The target is the PRD domain of the anthrax toxin expression trans-acting positive regulator from Bacillus anthracis: SYKKTIMPLAKEITKGIEHKLQLGINYDESFLTYVVLIIKKALDKNFIQYYNYNIKFIRHIKQRHPNTFNTIQECISNLNYTVYSHFDCYEISLLTMHFETQRMLFKNN

The starting binder is an antibody Fv: VH: QVQLVQSGAEVKKPGASVKVSCKASGYTYTNSFINWMRQAPGQGLEWMGWISLKDSFTKYADKFQGRVTFTLDTSISTAYMELSRLRSDDTAVYYCARTDGEDEKEFEYWGQGTLVTVSS VL: DVVMTQSPLSLPVTLGQPASISCRSSQSSRLKYLSNELHWYLQKPGQSPQLLIYKVSNRASGVPDRFSGSGSGTDFTLKISRVEAEDVGVYYCMQRLTAKATFGQGTKLEIK

In silico complex, binder last:
Amino acid sequence: SYKKTIMPLAKEITKGIEHKLQLGINYDESFLTYVVLIIKKALDKNFIQYYNYNIKFIRHIKQRHPNTFNTIQECISNLNYTVYSHFDCYEISLLTMHFETQRMLFKNN
Amino acid sequence: QVQLVQSGAEVKKPGASVKVSCKASGYTYTNSFINWMRQAPGQGLEWMGWISLKDSFTKYADKFQGRVTFTLDTSISTAYMELSRLRSDDTAVYYCARTDGEDEKEFEYWGQGTLVTVSS
Amino acid sequence: DVVMTQSPLSLPVTLGQPASISCRSSQSSRLKYLSNELHWYLQKPGQSPQLLIYKVSNRASGVPDRFSGSGSGTDFTLKISRVEAEDVGVYYCMQRLTAKATFGQGTKLEIK
Repeated sequence: SYKKTIMPLAKEITKGIEHKLQLGINYDESFLTYVVLIIKKALDKNFIQYYNYNIKFIRHIKQRHPNTFNTIQECISNLNYTVYSHFDCYEISLLTMHFETQRMLFKNN
Repeated sequence: QVQLVQSGAEVKKPGASVKVSCKASGYTYTNSFINWMRQAPGQGLEWMGWISLKDSFTKYADKFQGRVTFTLDTSISTAYMELSRLRSDDTAVYYCARTDGEDEKEFEYWGQGTLVTVSS
Repeated sequence: DVVMTQSPLSLPVTLGQPASISCRSSQSSRLKYLSNELHWYLQKPGQSPQLLIYKVSNRASGVPDRFSGSGSGTDFTLKISRVEAEDVGVYYCMQRLTAKATFGQGTKLEIK
């Protein structure tokens, strides 16, 4: 399945993000599975006629978590810019929310 | 058909800056990248970095970090490369090349090159 | 960082004879499952480089089938089955293992 094909990339992205942000998150299989799904969603898109339907969500995430958003963008771009080319602000916002939600749960509970 | 046209040759003194333009035509900017390369006289190709056309995100080769800046003017479909604190060993032909992010082909389209000469 | 080593650096060839150019990377890709990001370019005298082969073995549009690419891991080869006069120029390999690209030193192909 695509999970087994993309899991190494998801692990590399997650490691890079943790290295830079020092979130202290437990990156278990369920966390990584969601990262895999976001990556698969990005890789399946066609950018030639893409329209960004989630502008309010993206703006909110960038305003609320700019450091995390920018760090994720940088980490993806450092690993493989062809992969980065498939990520728009929506997928980066989903990743941002995923990492920040896990950070909040870990820290406040 | 995508075509990349670069600005003309430049002669500069050491310590100055140079800004080379690369104008794209034939297709609307989308998920594409402009890469910059240079080639010193009699030498090989050297990659300098890229700029993402969708969001202006940049990557620079370590050698040029802190001296080079890539920018875009999307209203005229033009990318720019600015190199500062020029030295004589920056004398080279500078090329832009385009890669579509959806395309498997790297650097399918190249500009004609811009000679930058740095001499005292 | 990645170093790409080409061999030979100078390649004199008789018209109609085969030619072979080697490219070796100092590193394997950590992300091999995504792509074989090794490409070949030809720069003819006085011209900008042109794409010949992308992703190891795929010919670019308009490239004759006498050109072929092969290899994996750290070792890659460009072959020309029968060299023609129009093949004169400098051949470069380029690999993008990360966001950054690295060119080989170039191989100058000349007709004897």

The site is mostly helical, with the antibody's loops gathered around target S77, N78, Y81, Y84 and S85. Numbering runs sequentially along each chain and follows no antibody scheme. Every structure and every verdict on binding here comes from computation, not measurement.

## Step 1

What does heavy-chain F33I+F107L with light-chain R30P+Y33I do? Only heavy-chain F33 has firm contacts, against target Y81, Y84 and S85.

The design ranks worse than the start and is dropped. Heavy-chain I33 reaches only Y81, suggesting that isoleucine covers less of the helix than a ring does, though the other mutations may contribute.

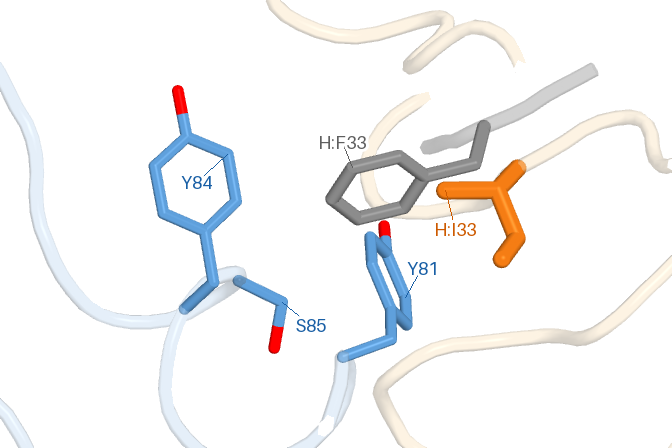
Heavy-chain F33I by target Y81, Y84 and S85, with the old side chain gray, the new one orange and target residues blue. Dashes in these pictures mark polar contacts in a single prediction; some don't hold up in repeat predictions, and the text doesn't count them.

## Step 2

How does heavy-chain Y29F+N31R with light-chain Y33F fare? Y29 has no steady contact, N31 rests on target F47 and S85, and Y33 grazes target T5.

It ranks better and is carried forward. Heavy-chain R31 hydrogen-bonds to target H86, and light-chain F33 meets target Y2. Arginine's reach or the new aromatic pairing may be responsible.

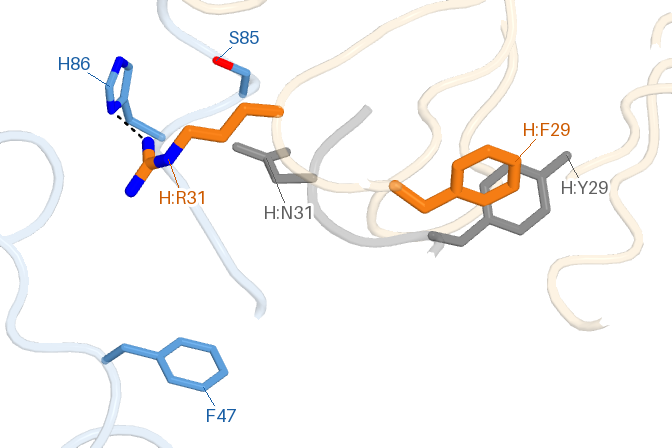
Heavy-chain N31R+Y29F with target F47, S85 and H86.

## Step 3

What comes of heavy-chain F57Y+D103K? F57, in CDR-H2, lies against target Q73, E74, S77 and Y84, while D103 has no steady partner.

The predicted effect is positive, and both mutations stay. Y57 keeps those contacts except E74, and K103 adds none, so the contacts leave the gain unexplained.

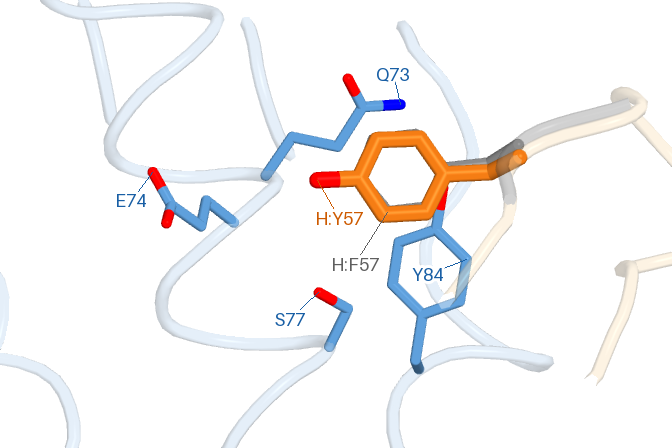
Heavy-chain F57Y with target Q73, E74, S77 and Y84.

## Step 4

What about heavy-chain K54N+T99V+E102K with light-chain L97F? K54 hydrogen-bonds to the target backbone at Y84, S85 and F87, and T99 to target Y81. The others only brush the target.

This is a far poorer predicted binder than the best design so far. The antibody shifts, leaving N54 against target Y50. Asparagine is probably too short to replace lysine's bonds, although it is not tested alone here.

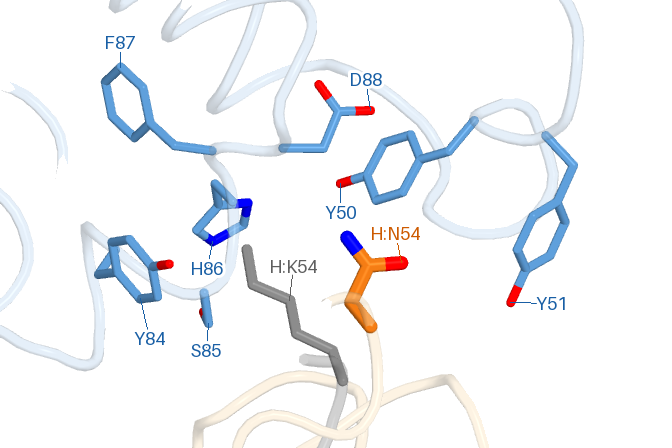
Heavy-chain K54N with target Y50, Y84, S85 and F87.

## Step 5

Does heavy-chain W50F+Y57L with light-chain A99H matter? W50 touches target Y81, Y57 touches target Q73, S77 and Y84, and A99 shares a backbone hydrogen bond with target N78.

The ranking hardly moves, and the mutations are not kept. F50 still meets Y81, L57 retains S77 and Y84, and H99 adds a backbone bond to target L79. Heavy-chain K54 loses some backbone bonds, so gains and losses may cancel.

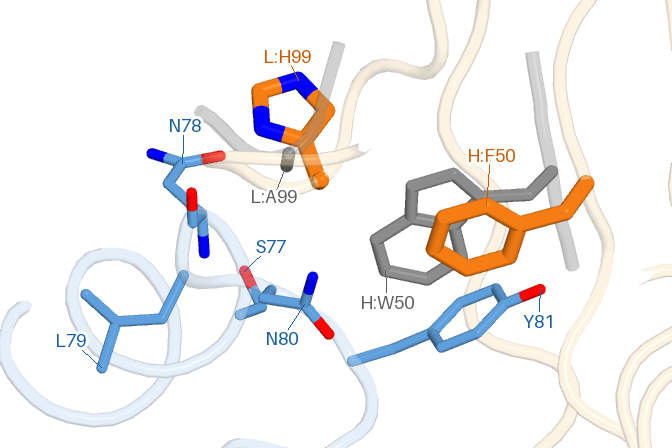
Light-chain A99H and heavy-chain W50F with target N78, L79 and Y81.

## Step 6

What follows from heavy-chain F33L+S52H with light-chain L34F? F33 covers target Y81 and S85, S52 skims target Y84, and L34 sits against target N80.

The design ranks far worse, and no reliable pose emerges. A lost ring or crowding by the larger newcomers could be the cause, but there are no trustworthy contacts to check.

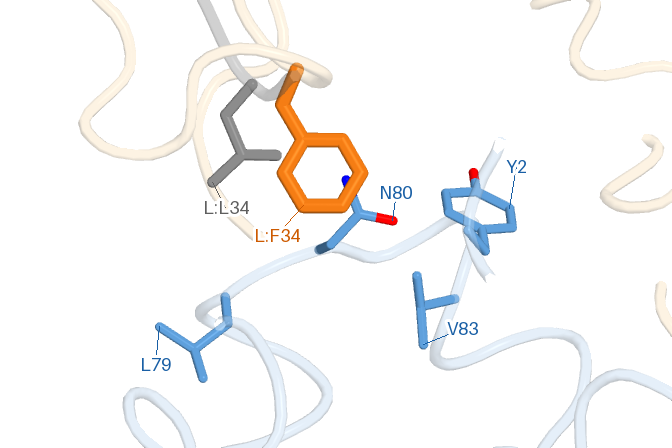
Light-chain L34F with target Y2, L79, N80 and V83.

## Step 7

How does heavy-chain F33I+K54R with light-chain R30P compare? F33 covers target Y81 and S85, K54 bonds to the target backbone, and R30 lies on target E12, near the like-charged K15.

The predicted effect is strongly negative. I33 again touches only Y81, R54 keeps backbone bonds to target S85 and F87 but not Y84, and P30 scarcely reaches E12. Both F33I and R30P recur from step 1, making either a suspect.

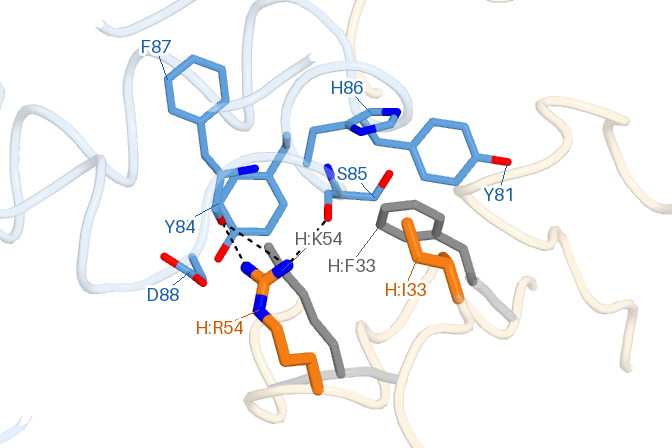
Heavy-chain K54R+F33I with target Y81, Y84, S85 and F87.

## Step 8

What happens with heavy-chain R31K+Y57R+E104D and light-chain F33Y? R31 now forms a salt bridge with target D88, Y57 touches target Q73, S77 and Y84, and light-chain F33 meets target Y2 and T5. E104 has no steady partner.

The result is a far poorer predicted binder. It cannot be placed with confidence, so the cause is unclear, but mostly conservative mutations are evidently no guarantee of safety.

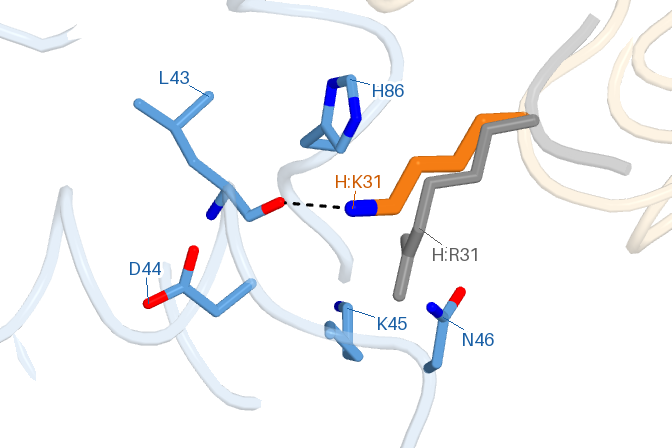
Heavy-chain R31K near target D44, K45 and H86, with the old binder laid onto the new pose.

## Step 9

What does heavy-chain G101L with light-chain A101P bring? G101, in CDR-H3, grazes target T82, S85 and H86, while A101 makes no lasting contact.

The predicted effect is about neutral, and neither is kept. L101 reaches target F47, but heavy-chain R31 loses its bond to the backbone of target S85, perhaps offsetting the added packing.

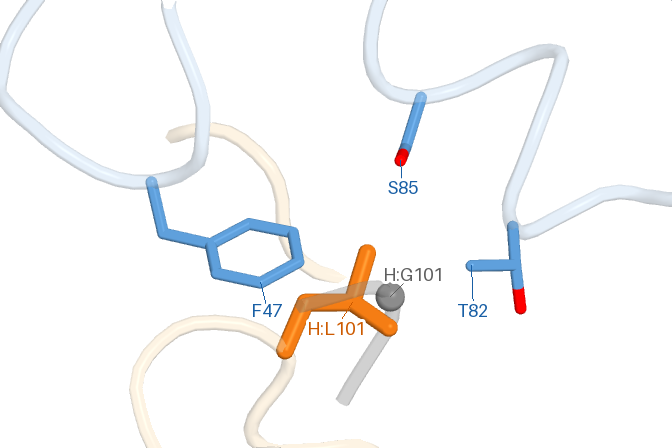
Heavy-chain G101L with target F47, T82 and S85.

## Step 10

Where does heavy-chain F33I+K54N with light-chain R30Y rank? The old residues contact target Y81 and S85, the nearby target backbone, and target E12, respectively.

It ranks far worse, with no dependable pose. Removing the ring and the lysine together plausibly undermines the hold around S85, though R30Y may share the blame.

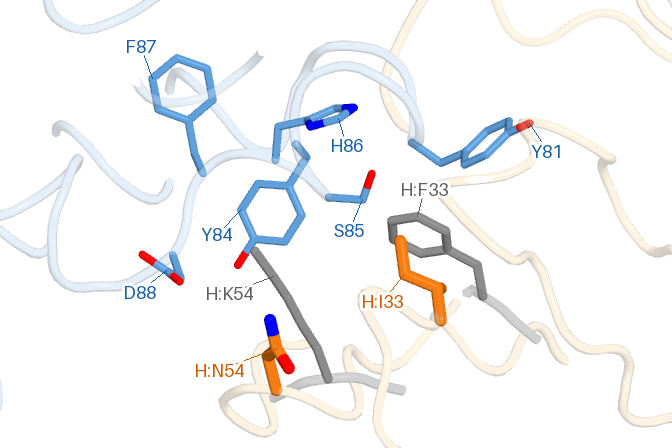
Heavy-chain K54N+F33I with target Y81, Y84, S85 and F87.

## Step 11

What is the effect of heavy-chain T99V+G101L with light-chain A99S+K100Q? T99 hydrogen-bonds to target Y81, G101 skims the same helix, A99 bonds to the backbone of target N78, and K100 has no steady contact.

This is a better predicted binder, and all four carry forward. V99 gives up the hydrogen bond but stays against Y81, while S99 adds a bond to the backbone of target S77. L101 and Q100 make little or no contact. No single mutation can take the credit.

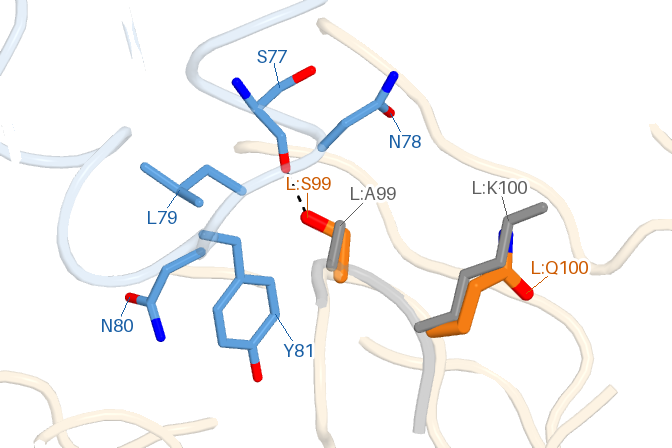
Light-chain A99S+K100Q with target S77, N78 and Y81.

## Step 12

How does heavy-chain F33I+K54N+E102K do? F33 spans target Y81, Y84 and S85, and K54 now adds a salt bridge with target D88 to its backbone bonds. E102 has no steady partner.

It ranks far worse than the best design so far. I33 loses Y84, N54 bonds to target Q49 instead, and heavy-chain E106 lets go of Y81. The disturbance appears to spread beyond the mutated positions.

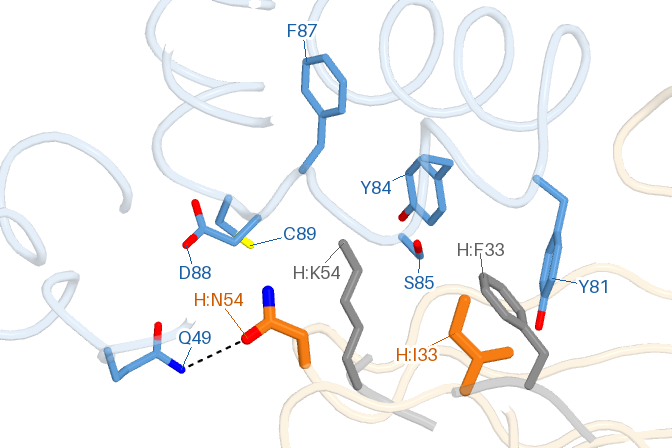
Heavy-chain K54N+F33I with target Q49, Y81, Y84 and D88.

## Step 13

What if heavy-chain R31N+V99T and light-chain F33Y restore the starting residues? R31 contacts target F47, S85 and H86, V99 touches target Y81, and light-chain F33 meets target Y2 and T5.

The predicted effect is negative. T99 regains its bond to Y81, but N31 loses H86, light-chain Y33 leaves Y2, and heavy-chain K54 loses its salt bridge. These losses may outweigh the recovered bond.

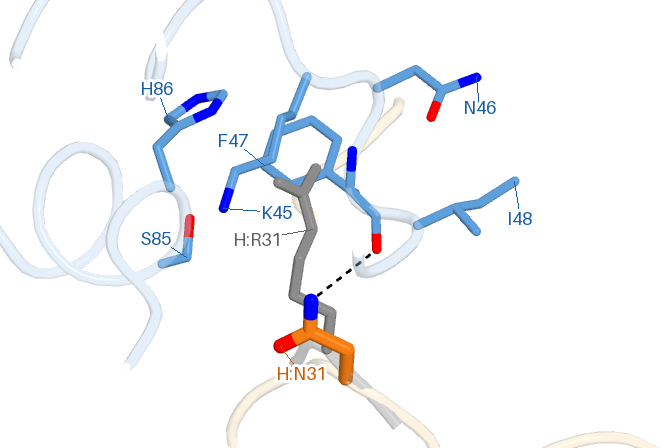
Heavy-chain R31N with target F47, S85 and H86.

## Step 14

What results from heavy-chain F33Y+W50M with light-chain L34D? Both old rings press against target Y81, and L34 against target N80.

The design is a far poorer predicted binder, and its placement is uncertain. Altering the rings around Y81 or putting a charge where leucine sits could each be costly.

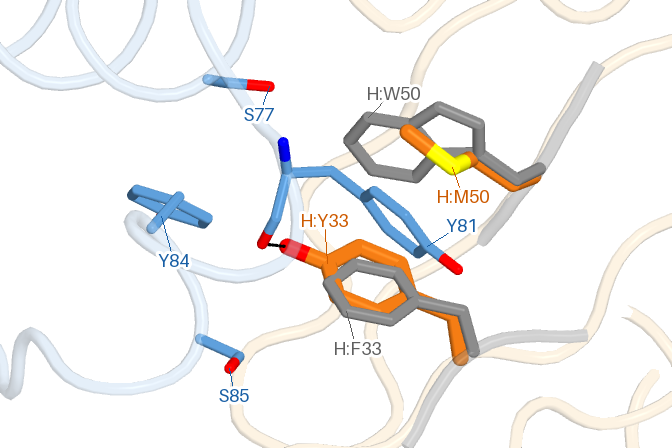
Heavy-chain F33Y+W50M with target S77, Y81, Y84 and S85.

## Step 15

What does heavy-chain Y57L do alone? The tyrosine lies across target Q73, S77 and Y84.

It ranks better and is kept. L57 touches only Y84, while light-chain L31 gains contact with target L9. A ring seems unnecessary here, and a smaller hydrophobic side chain may let the antibody settle more comfortably, although the same mutation brings no net gain alongside others in step 5.

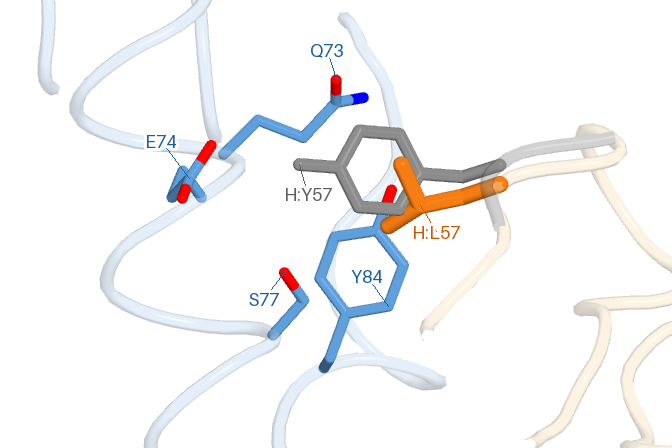
Heavy-chain Y57L with target Q73, E74, S77 and Y84.

## Step 16

How does heavy-chain K54N fare by itself? The lysine bonds to the backbone of target Y84, S85 and F87 and pairs with target D88.

The design ranks worse. N54 makes no lasting contact. Lysine's long, positively charged side chain probably suits this helix end, where backbone carbonyls lie exposed beside an aspartate.

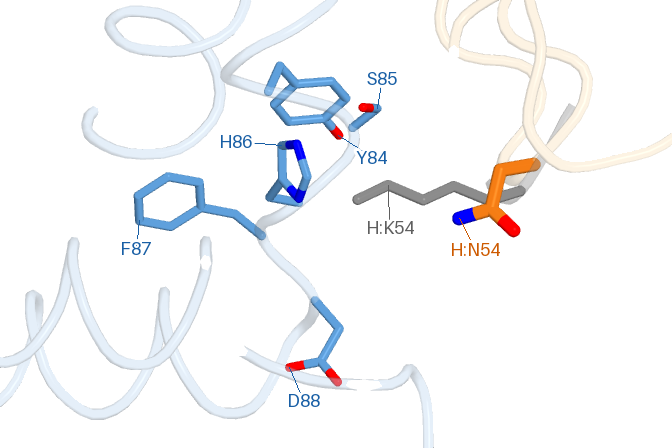
Heavy-chain K54N with target Y84, S85, F87 and D88.

## Step 17

What about heavy-chain V99T with light-chain S99A? V99 now only brushes target Y81, and S99 bonds backbone to backbone with target N78.

The ranking is essentially unchanged, so the best design so far stands. T99 hydrogen-bonds to Y81, and A99 keeps the N78 bond, which needs no side-chain hydroxyl. Both positions appear to tolerate these small swaps.

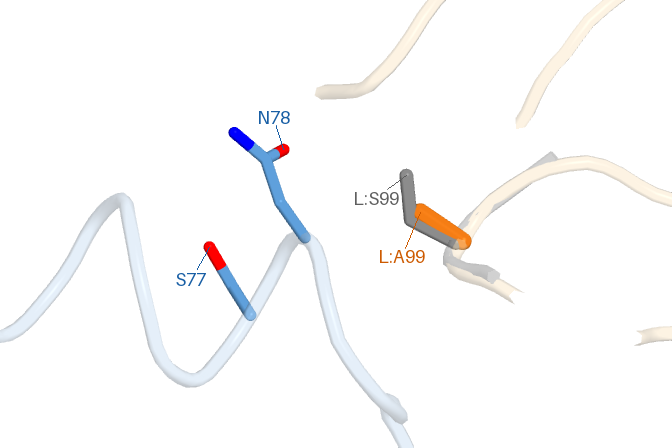
Light-chain S99A with target S77 and N78.

## Step 18

What does light-chain F33Y do alone? This CDR-L1 phenylalanine rests against target Y2.

The predicted effect is strongly negative. Y33 lies on target L9 instead, heavy-chain N35 loses its bond to target Y81, and heavy-chain K54 loses its salt bridge. The hydroxyl may unsettle the wider interface, since the Y2 contact also disappears in step 17 without a penalty.

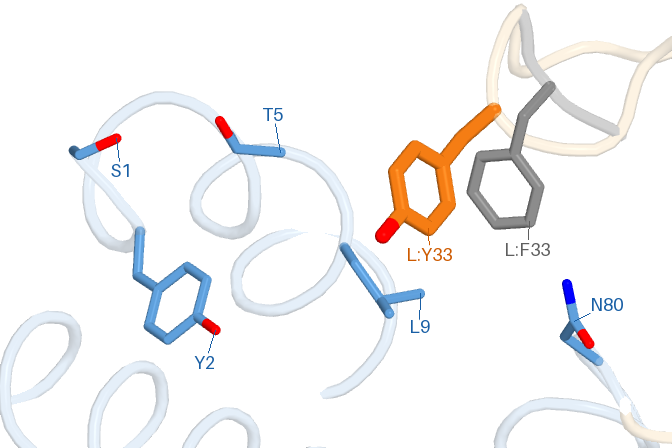
Light-chain F33Y with target Y2, T5 and L9.

## The resulting design

The overall best design comes from step 15: VH: QVQLVQSGAEVKKPGASVKVSCKASGYTFTRSFINWMRQAPGQGLEWMGWISLKDSLTKYADKFQGRVTFTLDTSISTAYMELSRLRSDDTAVYYCARVDLEKEKEFEYWGQGTLVTVSS VL: DVVMTQSPLSLPVTLGQPASISCRSSQSSRLKFLSNELHWYLQKPGQSPQLLIYKVSNRASGVPDRFSGSGSGTDFTLKISRVEAEDVGVYYCMQRLTSQATFGQGTKLEIK

It carries heavy-chain Y29F+N31R+F57L+T99V+G101L+D103K and light-chain Y33F+A99S+K100Q. It ranks far better than the start, and its interface is predicted with confidence.

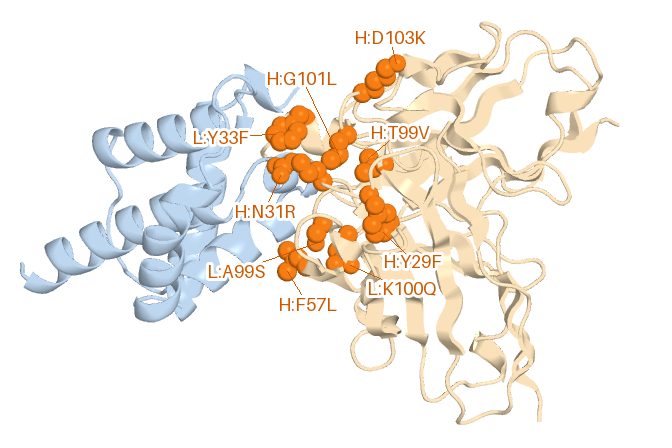
The whole final complex, with the target pale blue, the binder pale orange and side chains that differ from the start as orange spheres.

## What does this target want from a binder?

The predictions favor surrounding target Y81 with rings, from heavy-chain F33 and W50, and hydrogen-bond partners, from heavy-chain N35 and E106 and light-chain R96. Those polar residues are never varied, nor are heavy-chain D55, which bonds to target Y84, and heavy-chain K59, which bonds to target S77 and N78.

Single mutations give the clearest predicted preferences: lysine over asparagine at heavy-chain 54, facing the helix end and target D88; leucine over tyrosine at heavy-chain 57, against target Y84; and phenylalanine over tyrosine at light-chain 33, beside target Y2. Arginine at heavy-chain 31 also looks favorable, though it is never isolated.

The predictions argue against a short neutral side chain at heavy-chain 54, a ring hydroxyl at light-chain 33, and replacing heavy-chain F33. Every design lacking that phenylalanine ranks worse, although each carries other mutations too.